Mutations in a nanobody modelled against a Ruthgordonvirinae helix-turn-helix protein

The target is a helix-turn-helix DNA binding domain protein from Ruthgordonvirinae.

Target sequence: MMTIDEKQERLKRELAERRAEWNAGGRGVRLGMAQTVHAWGSGETLCGRKSRPGQQRQTLDPIQCKRCQKAAS

Starting nanobody, numbered sequentially: QVQLVESGGGMVQPGGSLRLSCAASGFKFKHYTMSWVRRAPGKGPEWVSYISAKGSTTLYADSVKGRFTISRDNAKNTLYLQMNSLKPEDTALYYCARGNFIGGSRGYWGQGTQVTVSS

Computed backbone of the complex, before any changes:
Amino acid sequence: MMTIDEKQERLKRELAERRAEWNAGGRGVRLGMAQTVHAWGSGETLCGRKSRPGQQRQTLDPIQCKRCQKAAS
Amino acid sequence: QVQLVESGGGMVQPGGSLRLSCAASGFKFKHYTMSWVRRAPGKGPEWVSYISAKGSTTLYADSVKGRFTISRDNAKNTLYLQMNSLKPEDTALYYCARGNFIGGSRGYWGQGTQVTVSS
Repeated sequence: MMTIDEKQERLKRELAERRAEWNAGGRGVRLGMAQTVHAWGSGETLCGRKSRPGQQRQTLDPIQCKRCQKAAS
Repeated sequence: QVQLVESGGGMVQPGGSLRLSCAASGFKFKHYTMSWVRRAPGKGPEWVSYISAKGSTTLYADSVKGRFTISRDNAKNTLYLQMNSLKPEDTALYYCARGNFIGGSRGYWGQGTQVTVSS
């Protein structure tokens, strides 16, 4: 039986694991309503696209942008 | 079978330096992005740094920028993390992680090497 505190701690660990998996993987993002998956770098995609915070939708889906793929190669 | 074996951890005083190594085998190392991830006591994992397959692109978590340097030697199938100006907050188990960007493979983590920064 899990208490409320134990459930909250489990969720925090799961979120941390997902962030680490995302970061250690492709760092995929979709920007706004666009469907193309880019790789996220420092403040912009690896291909140089910027967006406002909150407009970046992180994904574990494979990188589709060819310039981002080249930067990761 | 994929293996990632971390080494080079130890105890150091604040301000000290360590160099971590990760020996990779069982896959074509040069085709994969690589990362360092760390796990502090009582906390979930925290990504530290990323390097592209050829080594031309590097990324760092804000907490380590300017102090840590990721590098790789594709001829030796080895990933490195040079850690300078170490702080107590850097105390953690450090894992080498294979990315899944190129080729769509799942990420793999090693068993980790312990870094302890204490007076």

All structures here are computed, so every effect on binding is a prediction rather than a measurement.

Round 1 introduces S52Y/L59D into CDR2 of the starting nanobody, the first template, and the variant is predicted to bind much more weakly. Y52 reaches target L46 as well as A72, while D59 trades packing against target R27 and G41 for a salt bridge to R27. The pose shifts: binder F101 gains a backbone hydrogen bond to target Q69, but binder T33 and T57 lose target A72 and A71, respectively. Neither mutation can be blamed alone.

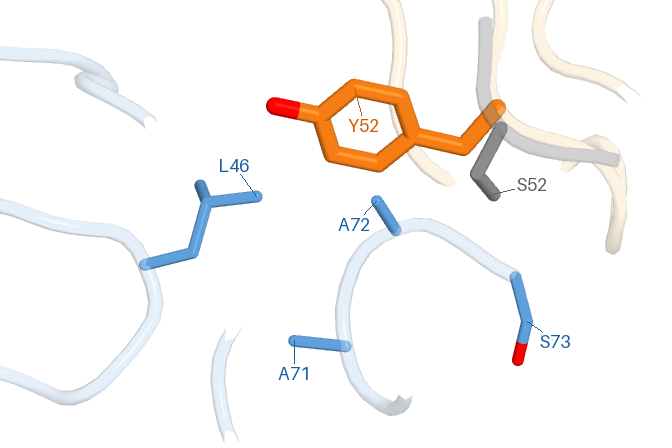
S52Y near target L46, A71, A72 and S73, with the old side chain gray, the new one orange and target residues blue. Dashes in these pictures mark polar contacts in a single prediction; the text follows the consensus of the predictions, so the two can differ.

Round 2 tests G99F in CDR3, and predicted binding is weaker. The glycine only grazes target A24 and G25, whereas the ring lies against G25 and G26. Binder S35 gains a hydrogen bond to the target A24 backbone, but binder Y50 leaves target R27, a loss that may outweigh the gains.

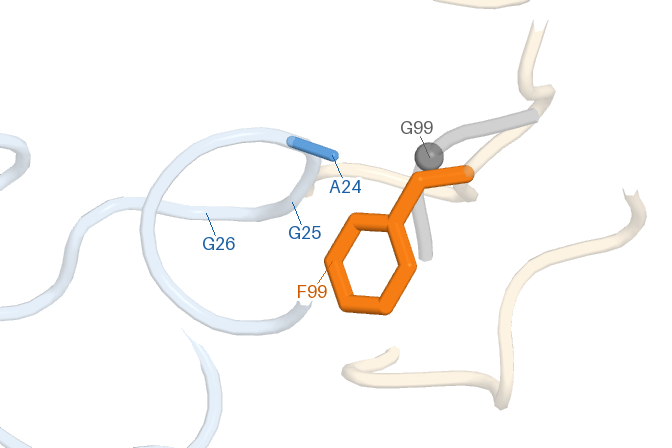
G99F beside target A24, G25 and G26.

With L59Y in round 3, the nanobody is predicted to bind far more weakly. The leucine rests against target R27 and G41, where an aromatic ring may fit poorly, although the variant yields no reliable pose to confirm this.

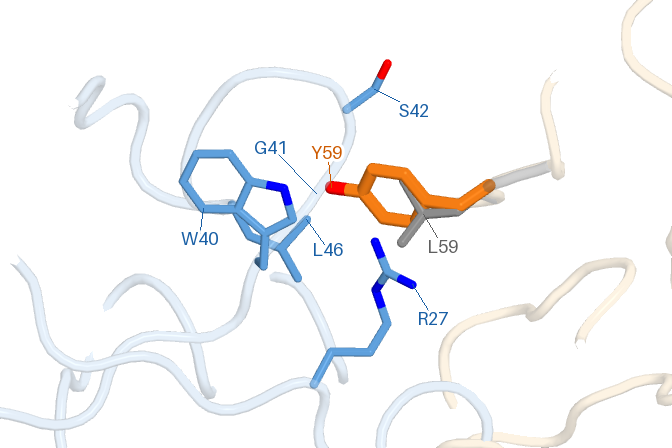
L59Y laid onto the template pose, with target R27, W40, G41, S42 and L46.

Round 4 makes K54D in CDR2, and much weaker binding is predicted. The lysine lies against target S73, and their backbones share a hydrogen bond. Aspartate shortens the side chain and reverses its charge, but the variant cannot be placed with confidence, leaving the cause open.

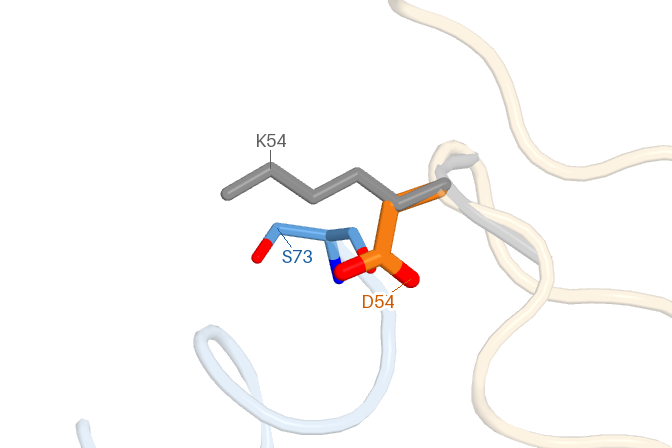
K54D laid onto the template pose, with target S73.

In round 5, the S52T variant is predicted to bind more tightly. Threonine keeps serine's contact with target A72, and its extra methyl group may settle CDR2 more snugly. Binder L59 now reaches target S42, although the salt bridge from binder R39 to target E17 and the hydrogen bond from binder T57 to target A71 disappear. This variant becomes the template.

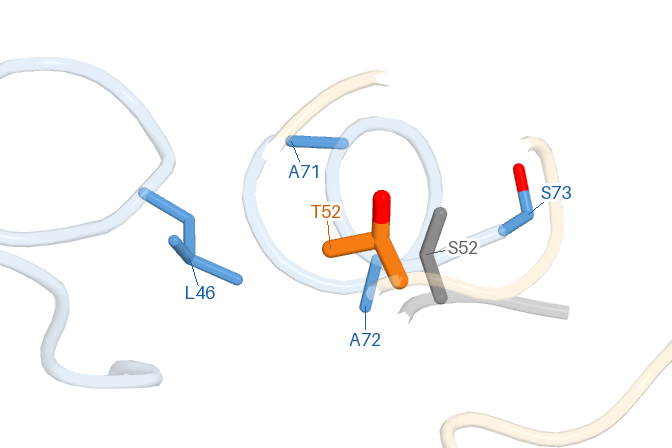
S52T among target L46, A71, A72 and S73.

Round 6 combines F101P/G107A in CDR3, giving tighter predicted binding. P101 keeps phenylalanine's contact with target A72 but gives up Q69. A107 forms a backbone hydrogen bond to target E21 where glycine had no lasting contact, and binder I102 pairs its backbone with that of target I63. Both mutations restrict flexibility and may help shape the loop, but their effects are not separated. Both are carried forward.

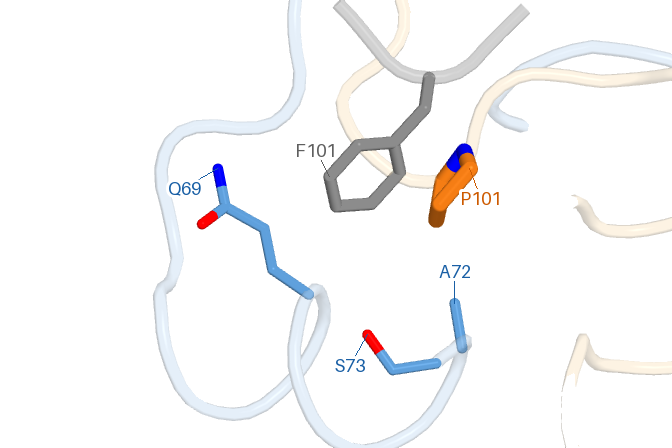
F101P near target Q69, A72 and S73.

The CDR3 mutation R106P, in round 7, greatly weakens predicted binding. The arginine only brushes target E21, yet the variant has no dependable pose. Proline may force an unsuitable backbone shape at this point in the loop.

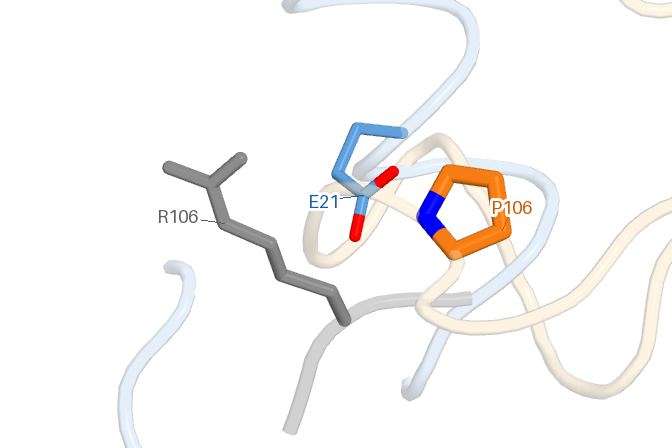
R106P laid onto the template pose, with target E21.

Round 8 tries I102V in CDR3, with essentially no change in predicted binding. Valine preserves both the backbone hydrogen bond with target I63 and the packing against Q69, so isoleucine's extra carbon appears dispensable. The template keeps I102.

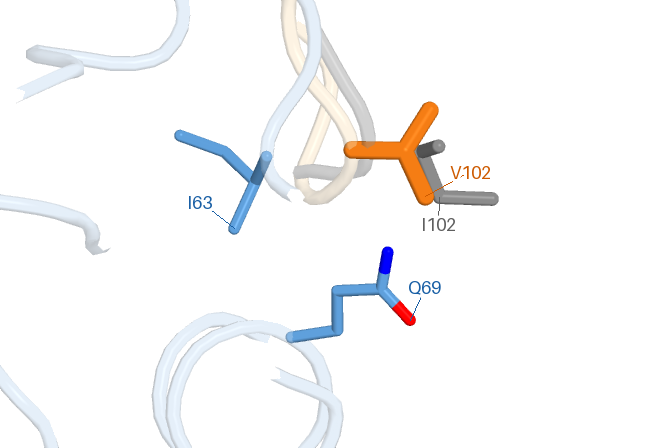
I102V beside target I63 and Q69.

In round 9, G103A is predicted to bind about as tightly as the template and is not adopted. This CDR3 glycine skims target G26, P62 and I63, and alanine skims only P62, suggesting that the methyl group finds little to engage.

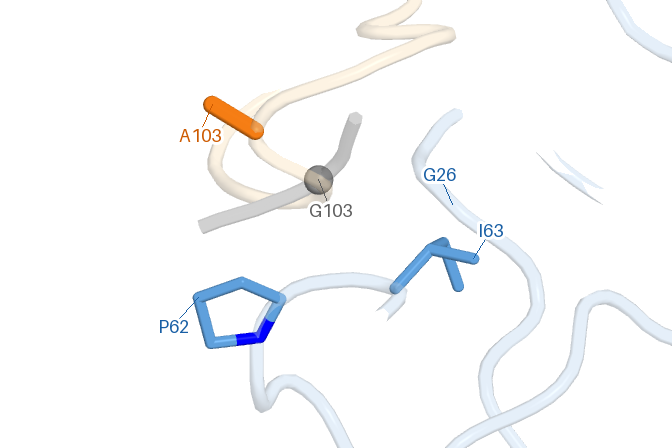
G103A near target G26, P62 and I63.

Round 10 places R98F at the base of CDR3, and the variant is predicted to bind much more weakly. The arginine has no persistent target contact, and phenylalanine scarcely reaches target A24. These contacts do not explain the result; arginine may instead support the loop's structure.

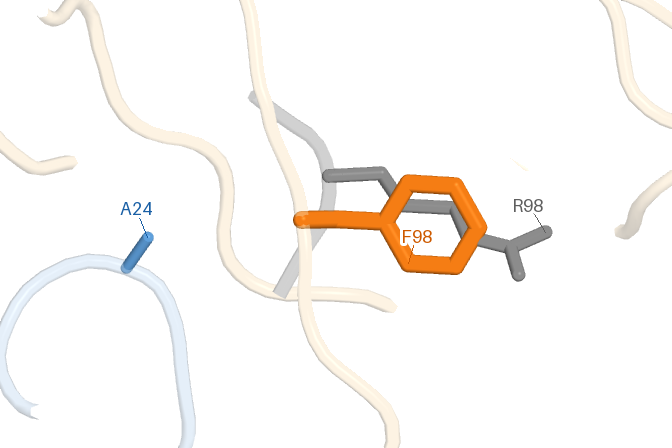
R98F near target A24.

Y50V, in CDR2, follows in round 11 and is predicted to bind far more weakly. Tyrosine lies against target R27, whereas the shorter valine only grazes N23. Binder T33 also loses target A72, and binder A107 its hydrogen bond to target E21, so the ring may help seat the wider interface.

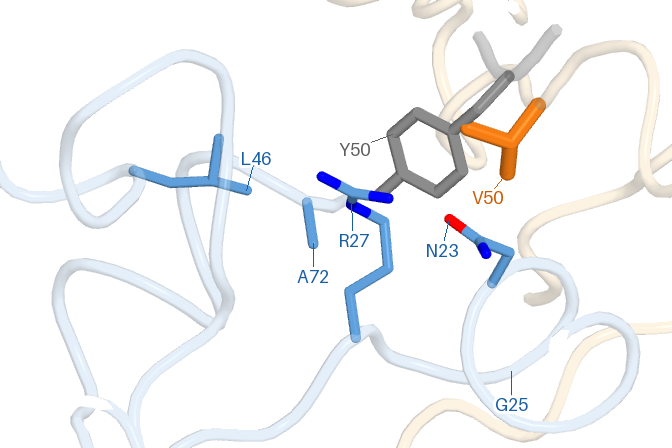
Y50V among target N23, G25, R27, L46 and A72.

Round 12 introduces S105H in CDR3 and leaves predicted binding about the same. Either residue makes only glancing contact with target E21, as expected of a peripheral position. The template retains serine.

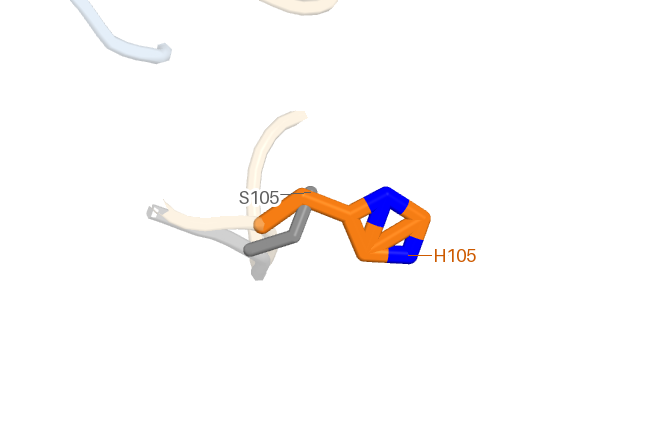
S105H, with no target residue close enough to be drawn.

For L59Q/R98E in round 13, the prediction is much weaker binding. The pair removes the leucine that covers target R27, G41 and S42 and reverses a charge at the base of CDR3. No trustworthy pose emerges, and this round cannot apportion the loss.

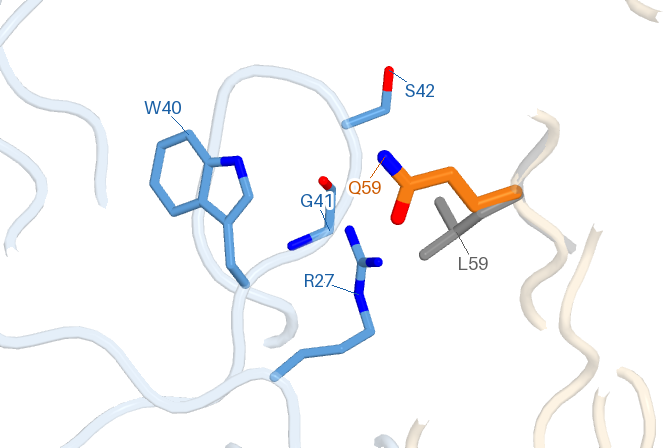
L59Q laid onto the template pose, with target R27, W40, G41 and S42.

Round 14 makes A53S/G99S, spanning CDR2 and CDR3, and predicted binding falls steeply. S53 keeps alanine's contacts with target A72 and S73 and adds a hydrogen bond to the A72 backbone. S99 bonds to the backbones of target A24 and G25, where glycine merely brushed A24. The backbone pairing with target I63 moves from binder I102 to P101. The new bonds may not repay the cost of burying hydroxyl groups or rearranging the loop.

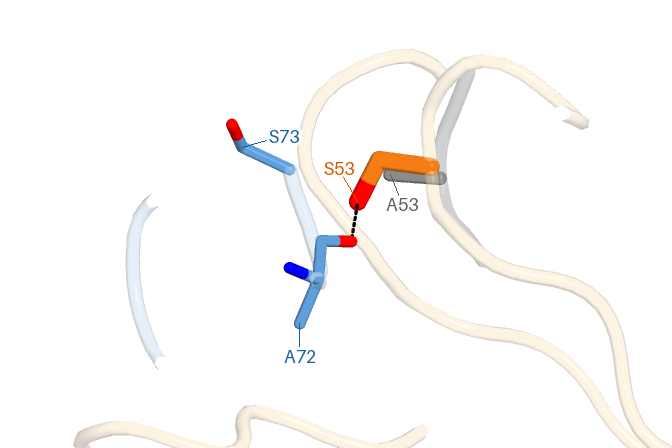
A53S beside target A72 and S73.

In round 15, the CDR1 variant T33G is predicted to bind much more weakly. Glycine loses threonine's packing against target A72, and binder Y50 parts from target R27. The threonine side chain therefore seems to support neighbouring contacts as well as its own.

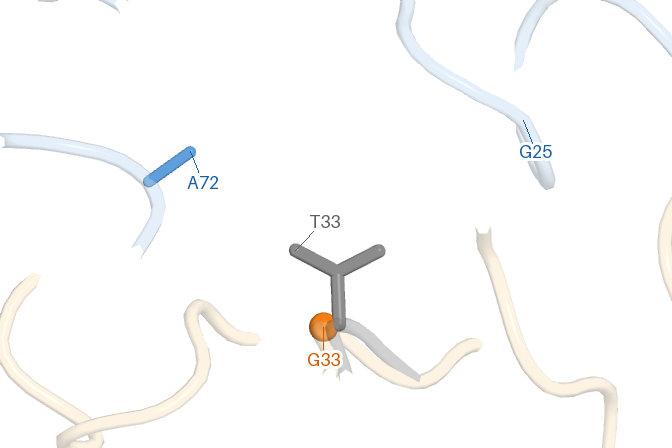
T33G near target G25 and A72.

Round 16 applies G99F to the current template, and the variant is predicted to bind more tightly. The ring replaces a marginal contact with target A24 by covering G25 and G26, whose lack of side chains leaves backbone open to a flat group. Binder W47 gains target A24, while binder I102 loses its backbone bond with target I63. Unlike in round 2, binder Y50 stays on target R27, so the intervening S52T/F101P/G107A mutations may allow the ring to fit. G99F joins the template.

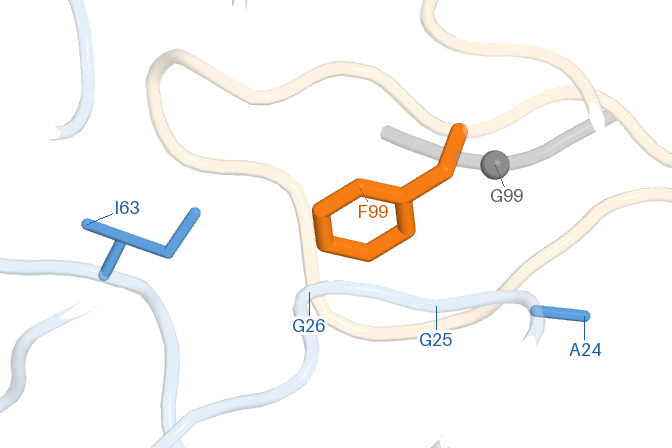
G99F beside target A24, G25, G26 and I63.

Round 17 tests L59Q alone, and binding is predicted to be far weaker. No reliable pose is obtained, but polar glutamine may substitute poorly for leucine against target R27, G41 and S42. A large loss thus occurs even without the R98E of round 13.

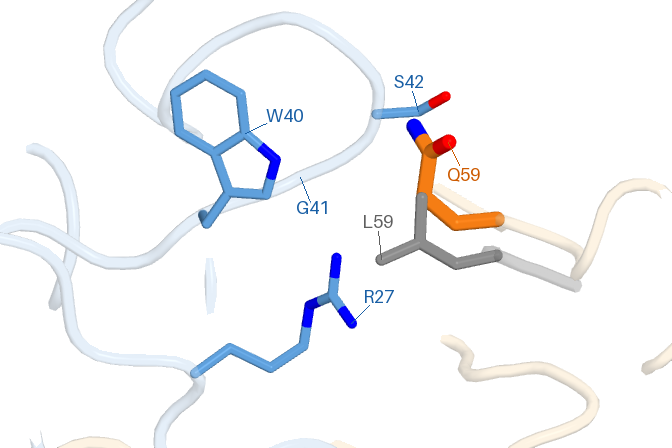
L59Q with target R27, W40, G41 and S42.

In round 18, Y50E is predicted to bind much more weakly. Glutamate could in principle pair with target R27, but the variant finds no convincing pose. Together with Y50V, this suggests that the site favors tyrosine's broad aromatic surface.

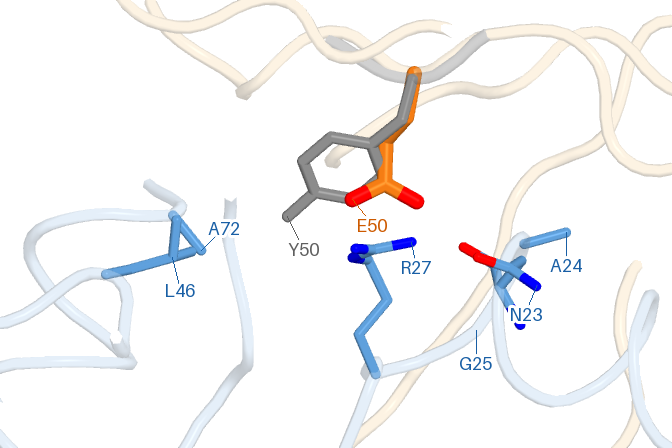
Y50E laid onto the template pose, with target N23, A24, G25, R27, L46 and A72.

The best design is the round 16 variant, carrying S52T/G99F/F101P/G107A. It is predicted to bind much more tightly than the starting nanobody, and its interface is modelled with confidence.

Final sequence: QVQLVESGGGMVQPGGSLRLSCAASGFKFKHYTMSWVRRAPGKGPEWVSYITAKGSTTLYADSVKGRFTISRDNAKNTLYLQMNSLKPEDTALYYCARFNPIGGSRAYWGQGTQVTVSS

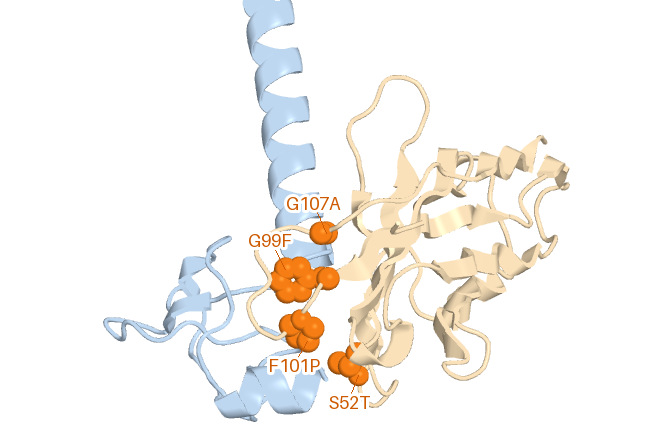
The final complex, with the target pale blue, the binder pale orange and side chains that differ from the start as orange spheres.

Against this target, the predictions favor compact binder residues around target A72 and S73: T33, T52, A53 with its backbone hydrogen bond, and P101, which is tested only together with A107. Binder K54 also rests against target S73. At target R27 they favor aromatic Y50 and aliphatic L59, the latter extending over target G41 and S42. Binder F99 suits target G25 and G26, but helps only in the later template, where Y50 keeps its contact. Binder S35, P45 and W47, never varied here, complete the interface along the target helix from A16 to A24.

Binder positions 102, 103 and 105 tolerate the changes tried without benefit. The predictions disfavor losing the side chain at 33 or the ring at 50, polar or bulkier replacements for L59, aspartate at 54, phenylalanine at 98 and proline at 106. Overall, they favor close packing and a compatible loop shape over simply adding salt bridges or side-chain hydrogen bonds.